Q: The target is a polymer-forming cytoskeletal protein from Sphingomonas: MTDQAQTLPSAGTFSGIVDGDARVRAGSSLEVKGIIGGDLIVEDGAEVRISGIVDGRVRFDDAKVDITGIVGE

The starting binder is an antibody Fv: VH: EVQLVQSGAEVKKPGSSVKVSCKASGGTFNRYSISWVRQAPGQGLEWMGVIIPILDLTNYAQKFQGRVTITADESTSTAYMELSSLRSEDTAVYYCARSGMRRFTLGYWGQGTLVTVSS VL: NFMLTQPHSVSESPGKTVTISCTRSSGNIGSRSVQWYQQRPGSAPTTVIYENNKRPSGVPDRFSGSIDSSSNSASLTISGLKTEDEADYYCQSSDISVLAVVFGGGTKLTVL

Predicted structure:
């Protein structure tokens, strides 16, 4: 089983660049201000505010996702 | 329908500067990337740089670093590219292009602006 | 940083099929999406393929795109060639680590 997504910090603000997919783990409270080149995977129970760019899709089921930035479709 | 309309052709002397405008209509301006691409006569496409207005983010190709400035005016939905210290090899058609859904794509292109640099 | 290399020119007869290659010099061709642009003389480029193999509305299905990881290349295939397909074709990818767009050198397609 291979997980290619880069795991983001569990709290605070991420301002970096991820070349591919990224993951916000359960229990995180994170602002994504940087650039995600692929999809952003938000695990159940996470809270994320997206103020930067997600070039792919934001994938979540049971998570709090607030999008003030730019996401793909 | 998204349209990009560029300013008209220019004739410039070596050592001067040119500023080309690119007005977007038919959609949201500030959330997409605007790239500038040039094409010298008989040559291929050459990427110059990008702006993402809502993030106040610019980046330039290394070849143009220090000579190119890309800006945007969100109130008029217009991007600008200024190239300084012009040389004859800067003679080209300059295009603006707005991204599609992916930020580093060139979904919609302006009509092009010919800049001729001659003495 | 990487380069995309295309053949300088290709030619083929009407009704036939042509394939234009786009080889990436380093890193994996599949790590970022590949776009293809058509440019007719005197006109701005237009998109014929995006995200490796997708067609914009209005682009006929005889245009197709593919990725080959073993040769580290992308390909544009045009079947049922028509004289109006005569144009320059550019592949494009991105290097997001430096926020850059990367073009291939372009391929002149002649339909004889």
């Amino acid at each position: 089983m291979t997980d290619q997504a880069q795991t983001l910090p569990s709290a605070g603000t991420f301002s970096g660049i991820v070349d591919g997919d990224a993951r916000v783990r359960a229990g995180s409270s994170l602002e994504v201000k940087g650039i995600i080149g692929g999809d952003l995977i938000v695990e159940d129970g996470a809270e994320v505010r997206i103020s930067g760019i997600v070039d792919g899709r934001v994938r979540f089921d049971d998570a709090k996702v607030d999008i003030t930035g730019i996401v793909g479709e | 329908e998204v349209q990009l309309v560029q300013s008209g052709a220019e004739v410039k002397k070596p050592g001067s500067s040119v500023k080309v405008s690119c007005k977007a209509s038919g959609g949201t301006f500030n959330r997409y990337s605007i790239s500038w691409v040039r094409q010298a006569p008989g040559q291929g496409l050459e990427w110059m740089g990008v702006i993402i207005p809502i993030l106040d983010l610019t980046n330039y190709a290394q070849k143009f670093q220090g000579r190119v400035t890309i800006t945007a005016d969100e109130s008029t939905s217009t991007a600008y590219m200024e190239l300084s210290s012009l040389r004859s090899e800067d003679t080209a058609v300059y295009y603006c292009a707005r991204s599609g859904m992916r930020r580093f794509t060139l979904g919609y292109w302006g009509q092009g602006t010919l800049v001729t640099v001659s003495s | 940083n990487f380069m995309l290399t295309q053949p300088h020119s290709v030619s083929e007869s009407p009704g036939k099929t042509v394939t234009i290659s786009c080889t990436r010099s380093s890193g994996n061709i599949g790590s970022r999406s590949v776009q293809w642009y058509q440019q007719r003389p005197g006109s701005a480029p237009t998109t014929v393929i995006y995200e490796n193999n997708k067609r914009p509305s209005g682009v006929p299905d005889r245009f197709s795109g593919s990725i080959d990881s073993s040769s580290n290349s992308a390909s544009l295939t045009i079947s049922g060639l028509k004289t109006e397909d005569e144009a320059d074709y550019y592949c494009q990818s991105s290097d997001i680590s430096v926020l850059a767009v990367v073009f291939g050198g372009g391929t002149k397609l002649t339909v004889l």

Where do they meet?

A: On target loops where I35, I53 and I70 offer hydrophobic surface alongside acidic D19, D55 and E73. Numbering runs sequentially along each chain, without an antibody scheme. All structures and outcomes here are computed predictions, untested by experiment.

Q: What happens with heavy-chain R103→L plus light-chain R32→N and L99→W?

A: The modelled interaction gets weaker, so the starting design remains the baseline. There, heavy-chain R103 touches target I70 and hydrogen-bonds through its backbone to D55. Light-chain R32 forms a salt bridge with target D55, and light-chain L99 meets target I35. Losing positive charge may hurt, but the mutant has no reliable pose to inspect.

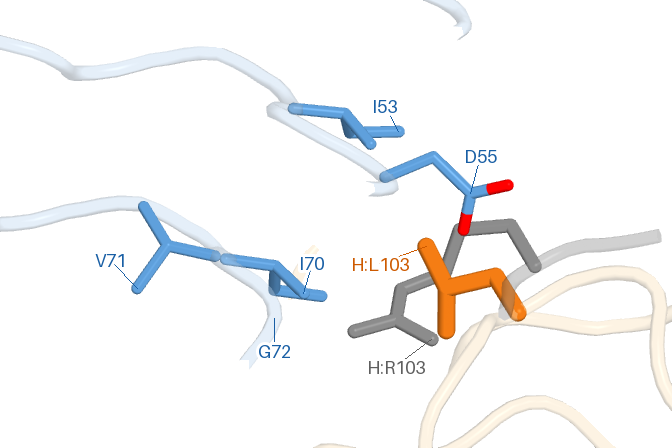
Heavy-chain R103→L, old side chain gray and new orange, with target residues including D55 and I70 in blue. Throughout, dashed lines are the polar contacts of just the one model drawn; the text follows the consensus of the predictions, so the two can differ.

Q: And heavy-chain I52→E with light-chain R32→K and L99→I?

A: This weakens the modelled interaction, and the binder's placement is uncertain. Heavy-chain I52 originally grazes target I53 and I70, plausibly poor company for a carboxylate, though either light-chain mutation could also contribute.

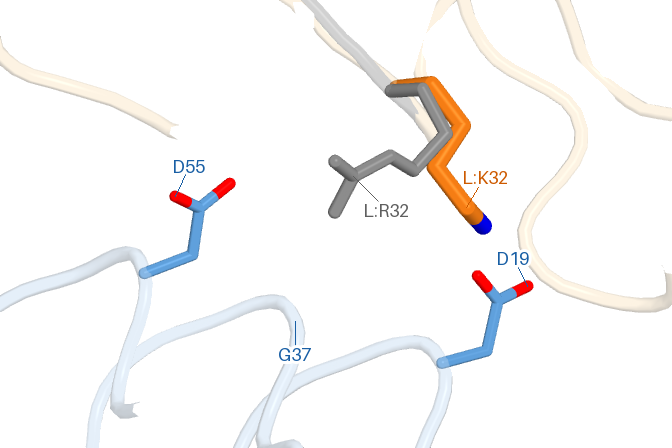
Light-chain R32→K, overlaid on the earlier pose, with target D19, G37 and D55.

Q: What about heavy-chain I52→A, L55→I and R102→N with light-chain L99→R?

A: The modelled interaction is weaker, with no dependable pose. In the baseline, heavy-chain L55 meets target I53, heavy-chain R102 hydrogen-bonds to the backbone of target D55, and light-chain L99 rests against target I35. Disturbing any of these might be costly.

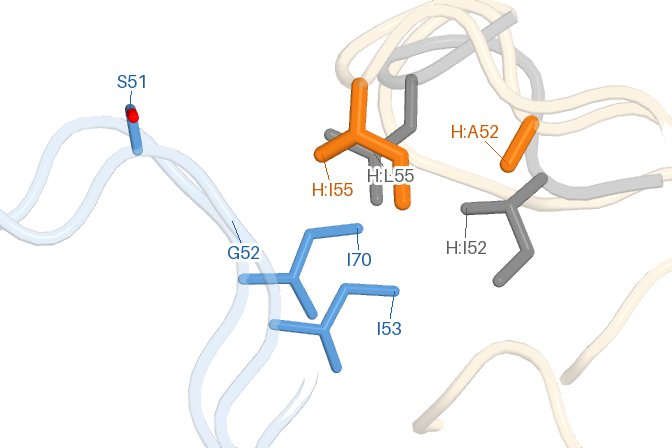
Heavy-chain L55→I and I52→A with target G52, I53 and I70.

Q: How do heavy-chain P53→I and L55→I fare with light-chain I96→L?

A: The modelled interaction gets stronger, and this mutant becomes the baseline. The pose shifts, taking heavy-chain residue 55 from target I53 to K33 and I35. Light-chain L96 keeps target I35 but leaves D19 and G37, while heavy-chain residue 53 still has no consistent contact.

Heavy-chain I54 gains target G69, heavy-chain M101 loses target E73, and heavy-chain R103 loses target I70 and its bond to D55. The new seating may fit better, but no single mutation can take the credit.

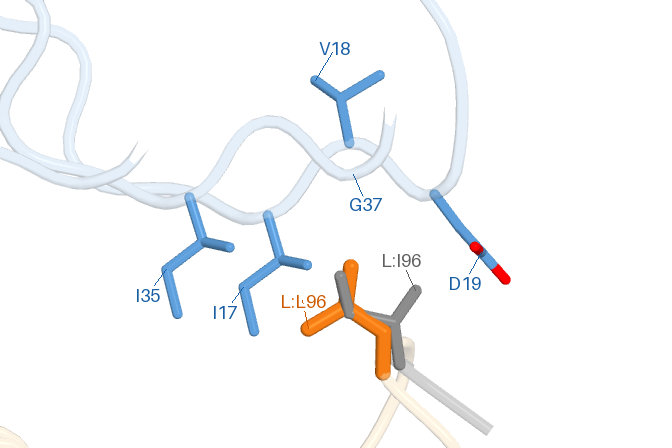
Light-chain I96→L with target D19, I35 and G37.

Q: What do heavy-chain R31→Y, I54→Y and R103→K do?

A: They weaken the modelled interaction and leave the pose unresolved. In the baseline, heavy-chain R31 hydrogen-bonds to the backbone of target G69, heavy-chain I54 lies against target G69 and I70, and heavy-chain R103 touches target D55. The tyrosines might crowd this edge.

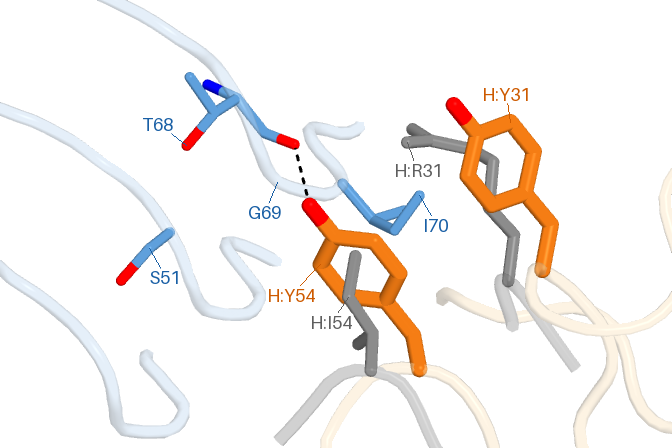
Heavy-chain I54→Y and R31→Y with target T68, G69 and I70.

Q: And heavy-chain I55→H alone?

A: The modelled interaction becomes much weaker. Isoleucine sits against target K33 and I35, and a flat, more polar ring probably suits that surface less well, though no trustworthy pose shows how.

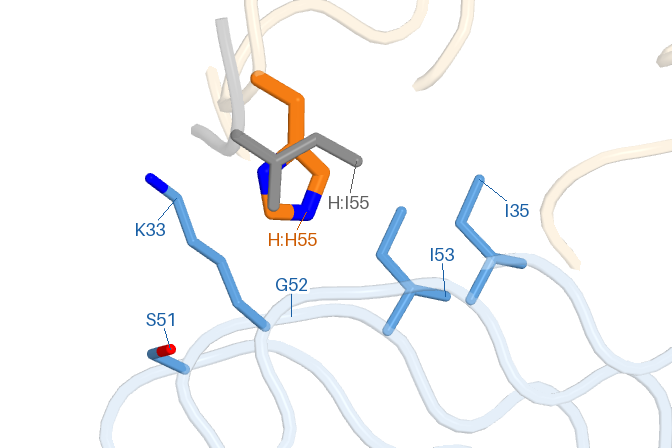
Heavy-chain I55→H with target K33, I35 and I53.

Q: What about heavy-chain I52→L, S99→D and R103→Q?

A: Together they strengthen the modelled interaction and are carried forward. Where arginine only touches target D55, heavy-chain Q103 also reaches target I53 and restores the backbone hydrogen bond to D55. The shorter side chain may help the loop settle, though its effect is not isolated.

Heavy-chain residue 52 still only brushes target I35 and I53, and heavy-chain residue 99 has no lasting contact. Heavy-chain I54 gains target I53, while heavy-chain I55 trades target K33 for G52.

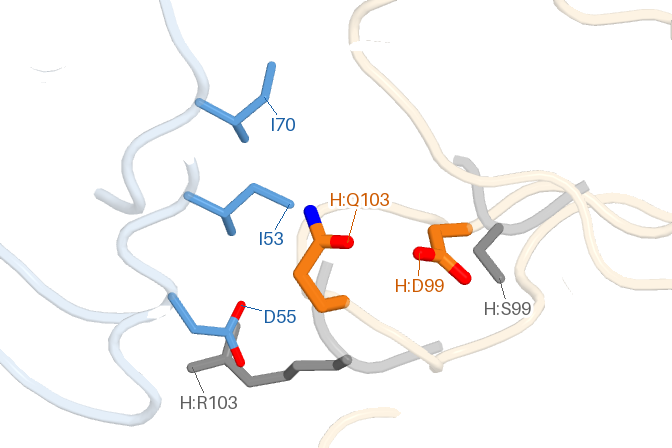
Heavy-chain R103→Q and S99→D with target I53, D55 and I70.

Q: How about heavy-chain R31→Y, R102→L and Q103→H with light-chain R32→H?

A: The result is a much weaker modelled interaction. Heavy-chain Y31 keeps target I70, and heavy-chain L102 adds target I35 and I53. However, target D55 loses its hydrogen bonds to heavy-chain residues 102 and 103 and its salt bridge to light-chain residue 32, which now bonds to target D19. Light-chain L96 also loses target I35. The added packing apparently cannot replace the polar network.

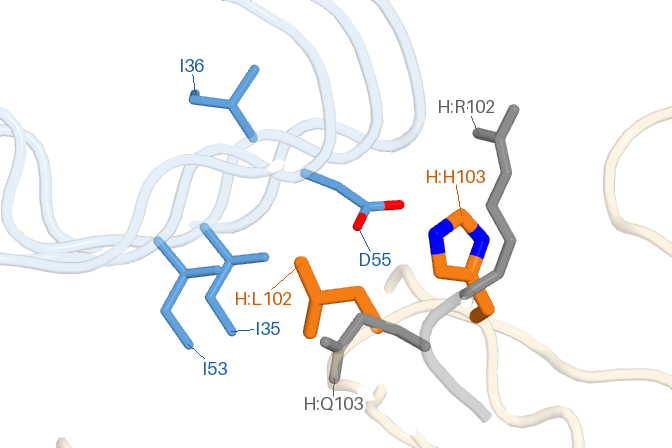
Heavy-chain R102→L and Q103→H, with the old binder overlaid on the new pose, beside target I35, I53 and D55.

Q: What does heavy-chain I55→Y do?

A: It makes the modelled interaction weaker. Tyrosine keeps target I35 and G52, adds I53, and hydrogen-bonds to the target backbone at K33, G34 and I53. Neighbouring heavy-chain I54 loses target I53, so fitting the ring may cost more than those bonds return.

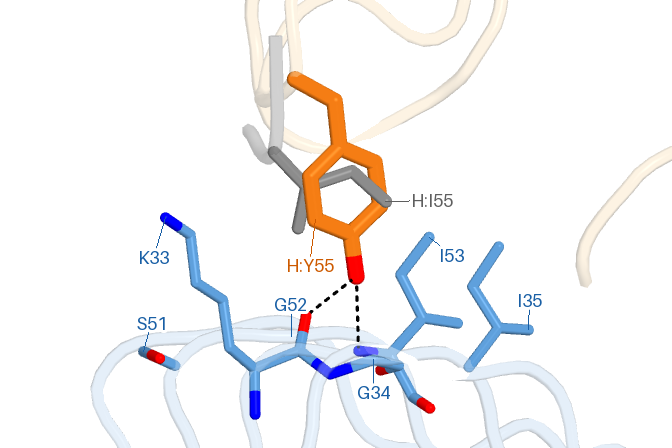
Heavy-chain I55→Y with target K33, G34, I35 and I53.

Q: And light-chain L96→Q?

A: The modelled interaction weakens sharply. In this baseline, leucine contacts target I17, D19 and I35, whereas glutamine keeps only D19. Light-chain L99 picks up target I35, but a polar amide seems a poor substitute beside those isoleucines.

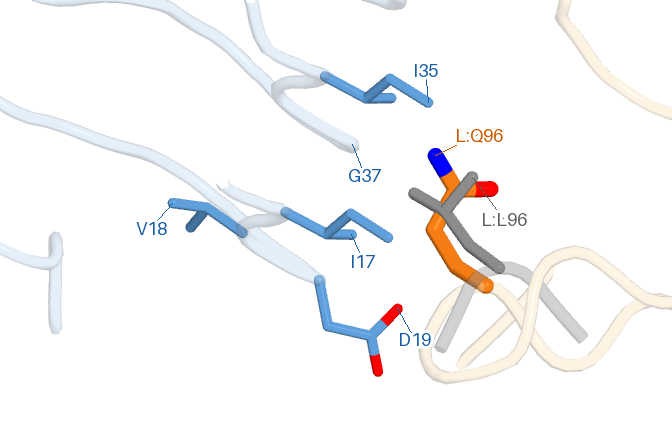
Light-chain L96→Q with target I17, D19 and I35.

Q: What about heavy-chain S33→N?

A: The modelled interaction gets stronger, and the mutation joins the baseline. Serine has no stable contact, while asparagine just grazes target I53. Heavy-chain R102 gains a salt bridge with target D55, so the benefit may be indirect.

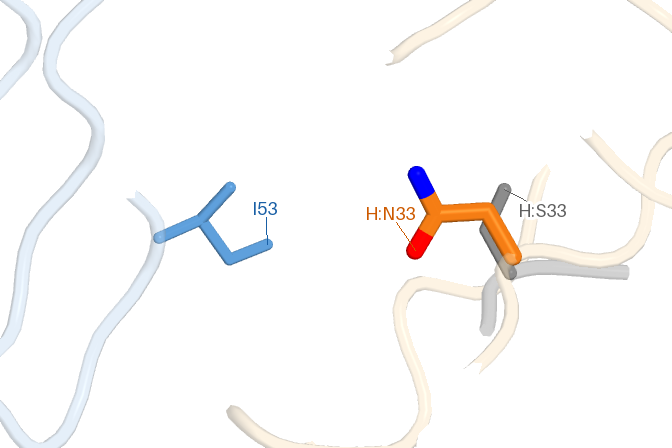
Heavy-chain S33→N with target I53.

Q: How does light-chain A100→V fare?

A: It gives a weaker modelled interaction. Neither side chain consistently reaches the target, yet heavy-chain I55 loses target I53 and light-chain L96 loses target I17. The extra bulk may nudge the binding loops.

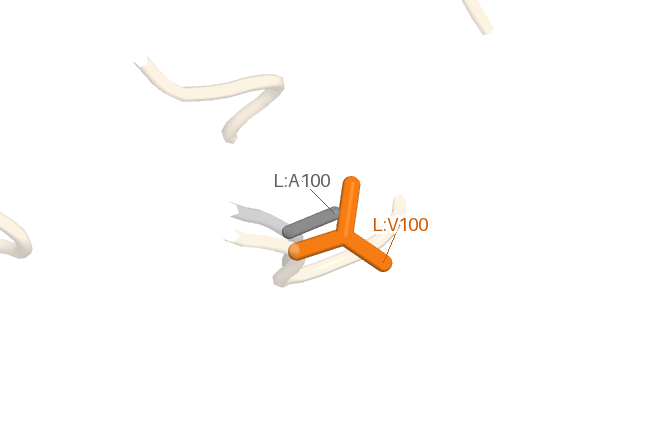
Light-chain A100→V, with no target residue close enough to draw.

Q: And heavy-chain R102→T?

A: The modelled interaction is far weaker. Arginine lies against target D55, pairs with its charge and hydrogen-bonds to its backbone. Threonine hardly reaches it, presumably lacking the length and charge needed. Heavy-chain I55 also loses target I53.

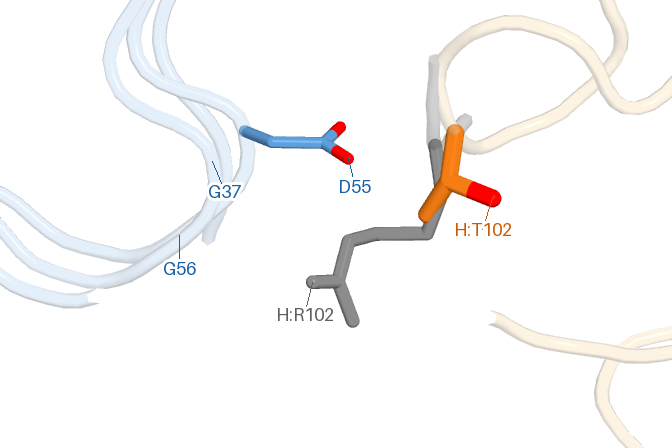
Heavy-chain R102→T with target G37, D55 and G56.

Q: What happens with heavy-chain G100→L and M101→R plus light-chain N28→S and V101→Y?

A: The modelled interaction strengthens, making this the baseline. Heavy-chain R101 rests against target E73 and forms a salt bridge with it, where methionine has no persistent contact. The other mutated positions have none before or after.

Heavy-chain F104 gains target I35, and light-chain D95 no longer sits near the like-charged target D19, although heavy-chain I55 and R102 lose packing against target I53 and D55, respectively. Better charge matching is a plausible explanation, but the mutations are not tested separately.

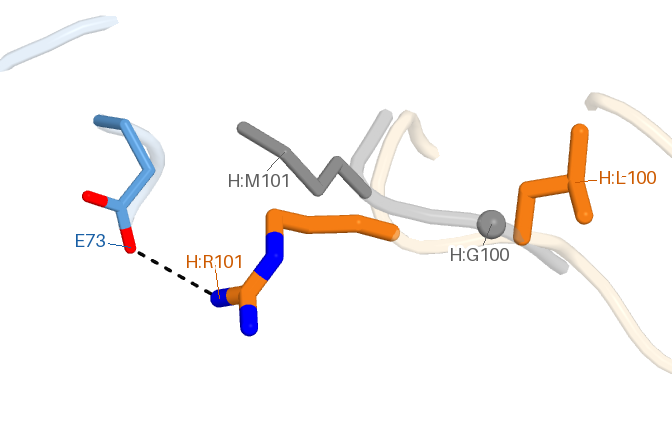
Heavy-chain M101→R and G100→L with target E73.

Q: And heavy-chain I55→L and Q103→G with light-chain L99→T?

A: The modelled interaction gets much weaker. Heavy-chain G103 keeps the backbone bond to target D55 but loses glutamine's packing against I53 and D55. Light-chain T99 only skims target I17 and I35, where leucine sits against I35. Heavy-chain L55 keeps target I35 and swaps G52 for K33 and I53, while heavy-chain R31 and L52 lose target I70 and I53, respectively. Thinner packing overall may be responsible.

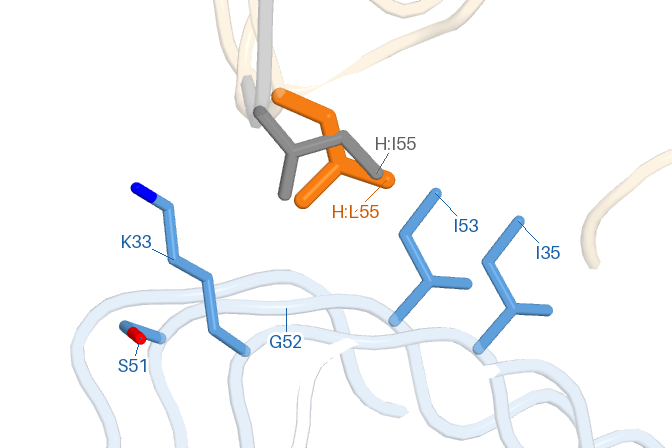
Heavy-chain I55→L with target K33, I35 and I53.

Q: Which design comes out best overall?

A: The current baseline, whose modelled interaction is far stronger than the starting design's, with a confidently predicted interface: VH: EVQLVQSGAEVKKPGSSVKVSCKASGGTFNRYNISWVRQAPGQGLEWMGVILIIIDLTNYAQKFQGRVTITADESTSTAYMELSSLRSEDTAVYYCARDLRRQFTLGYWGQGTLVTVSS VL: NFMLTQPHSVSESPGKTVTISCTRSSGSIGSRSVQWYQQRPGSAPTTVIYENNKRPSGVPDRFSGSIDSSSNSASLTISGLKTEDEADYYCQSSDLSVLAYVFGGGTKLTVL

It carries heavy-chain S33→N, I52→L, P53→I, L55→I, S99→D, G100→L, M101→R and R103→Q, plus light-chain N28→S, I96→L and V101→Y.

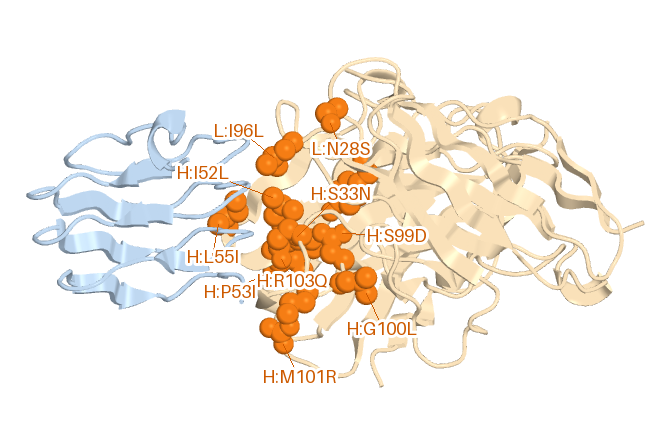
The whole final complex, target pale blue and binder pale orange, with side chains that differ from the start as orange spheres.

Q: What does this target want from a binder?

A: The predictions favor aliphatic side chains over its isoleucines: heavy-chain L52, I54 and I55 across target I35, I53 and I70, and light-chain L96 against target I17 and I35. Heavy-chain F104 and light-chain L99 add hydrophobic cover at target I35.

They also favor arginines facing its acids, with heavy-chain R102 and light-chain R32 at target D55, and heavy-chain R101 at target E73. Heavy-chain Q103 supplies packing and a backbone bond at target D55, and heavy-chain N33 may help indirectly.

Single mutations give the clearest predicted warnings: avoid histidine or tyrosine at heavy-chain 55, a short neutral residue like threonine at heavy-chain 102, a polar one like glutamine at light-chain 96, and valine's added bulk at light-chain 100.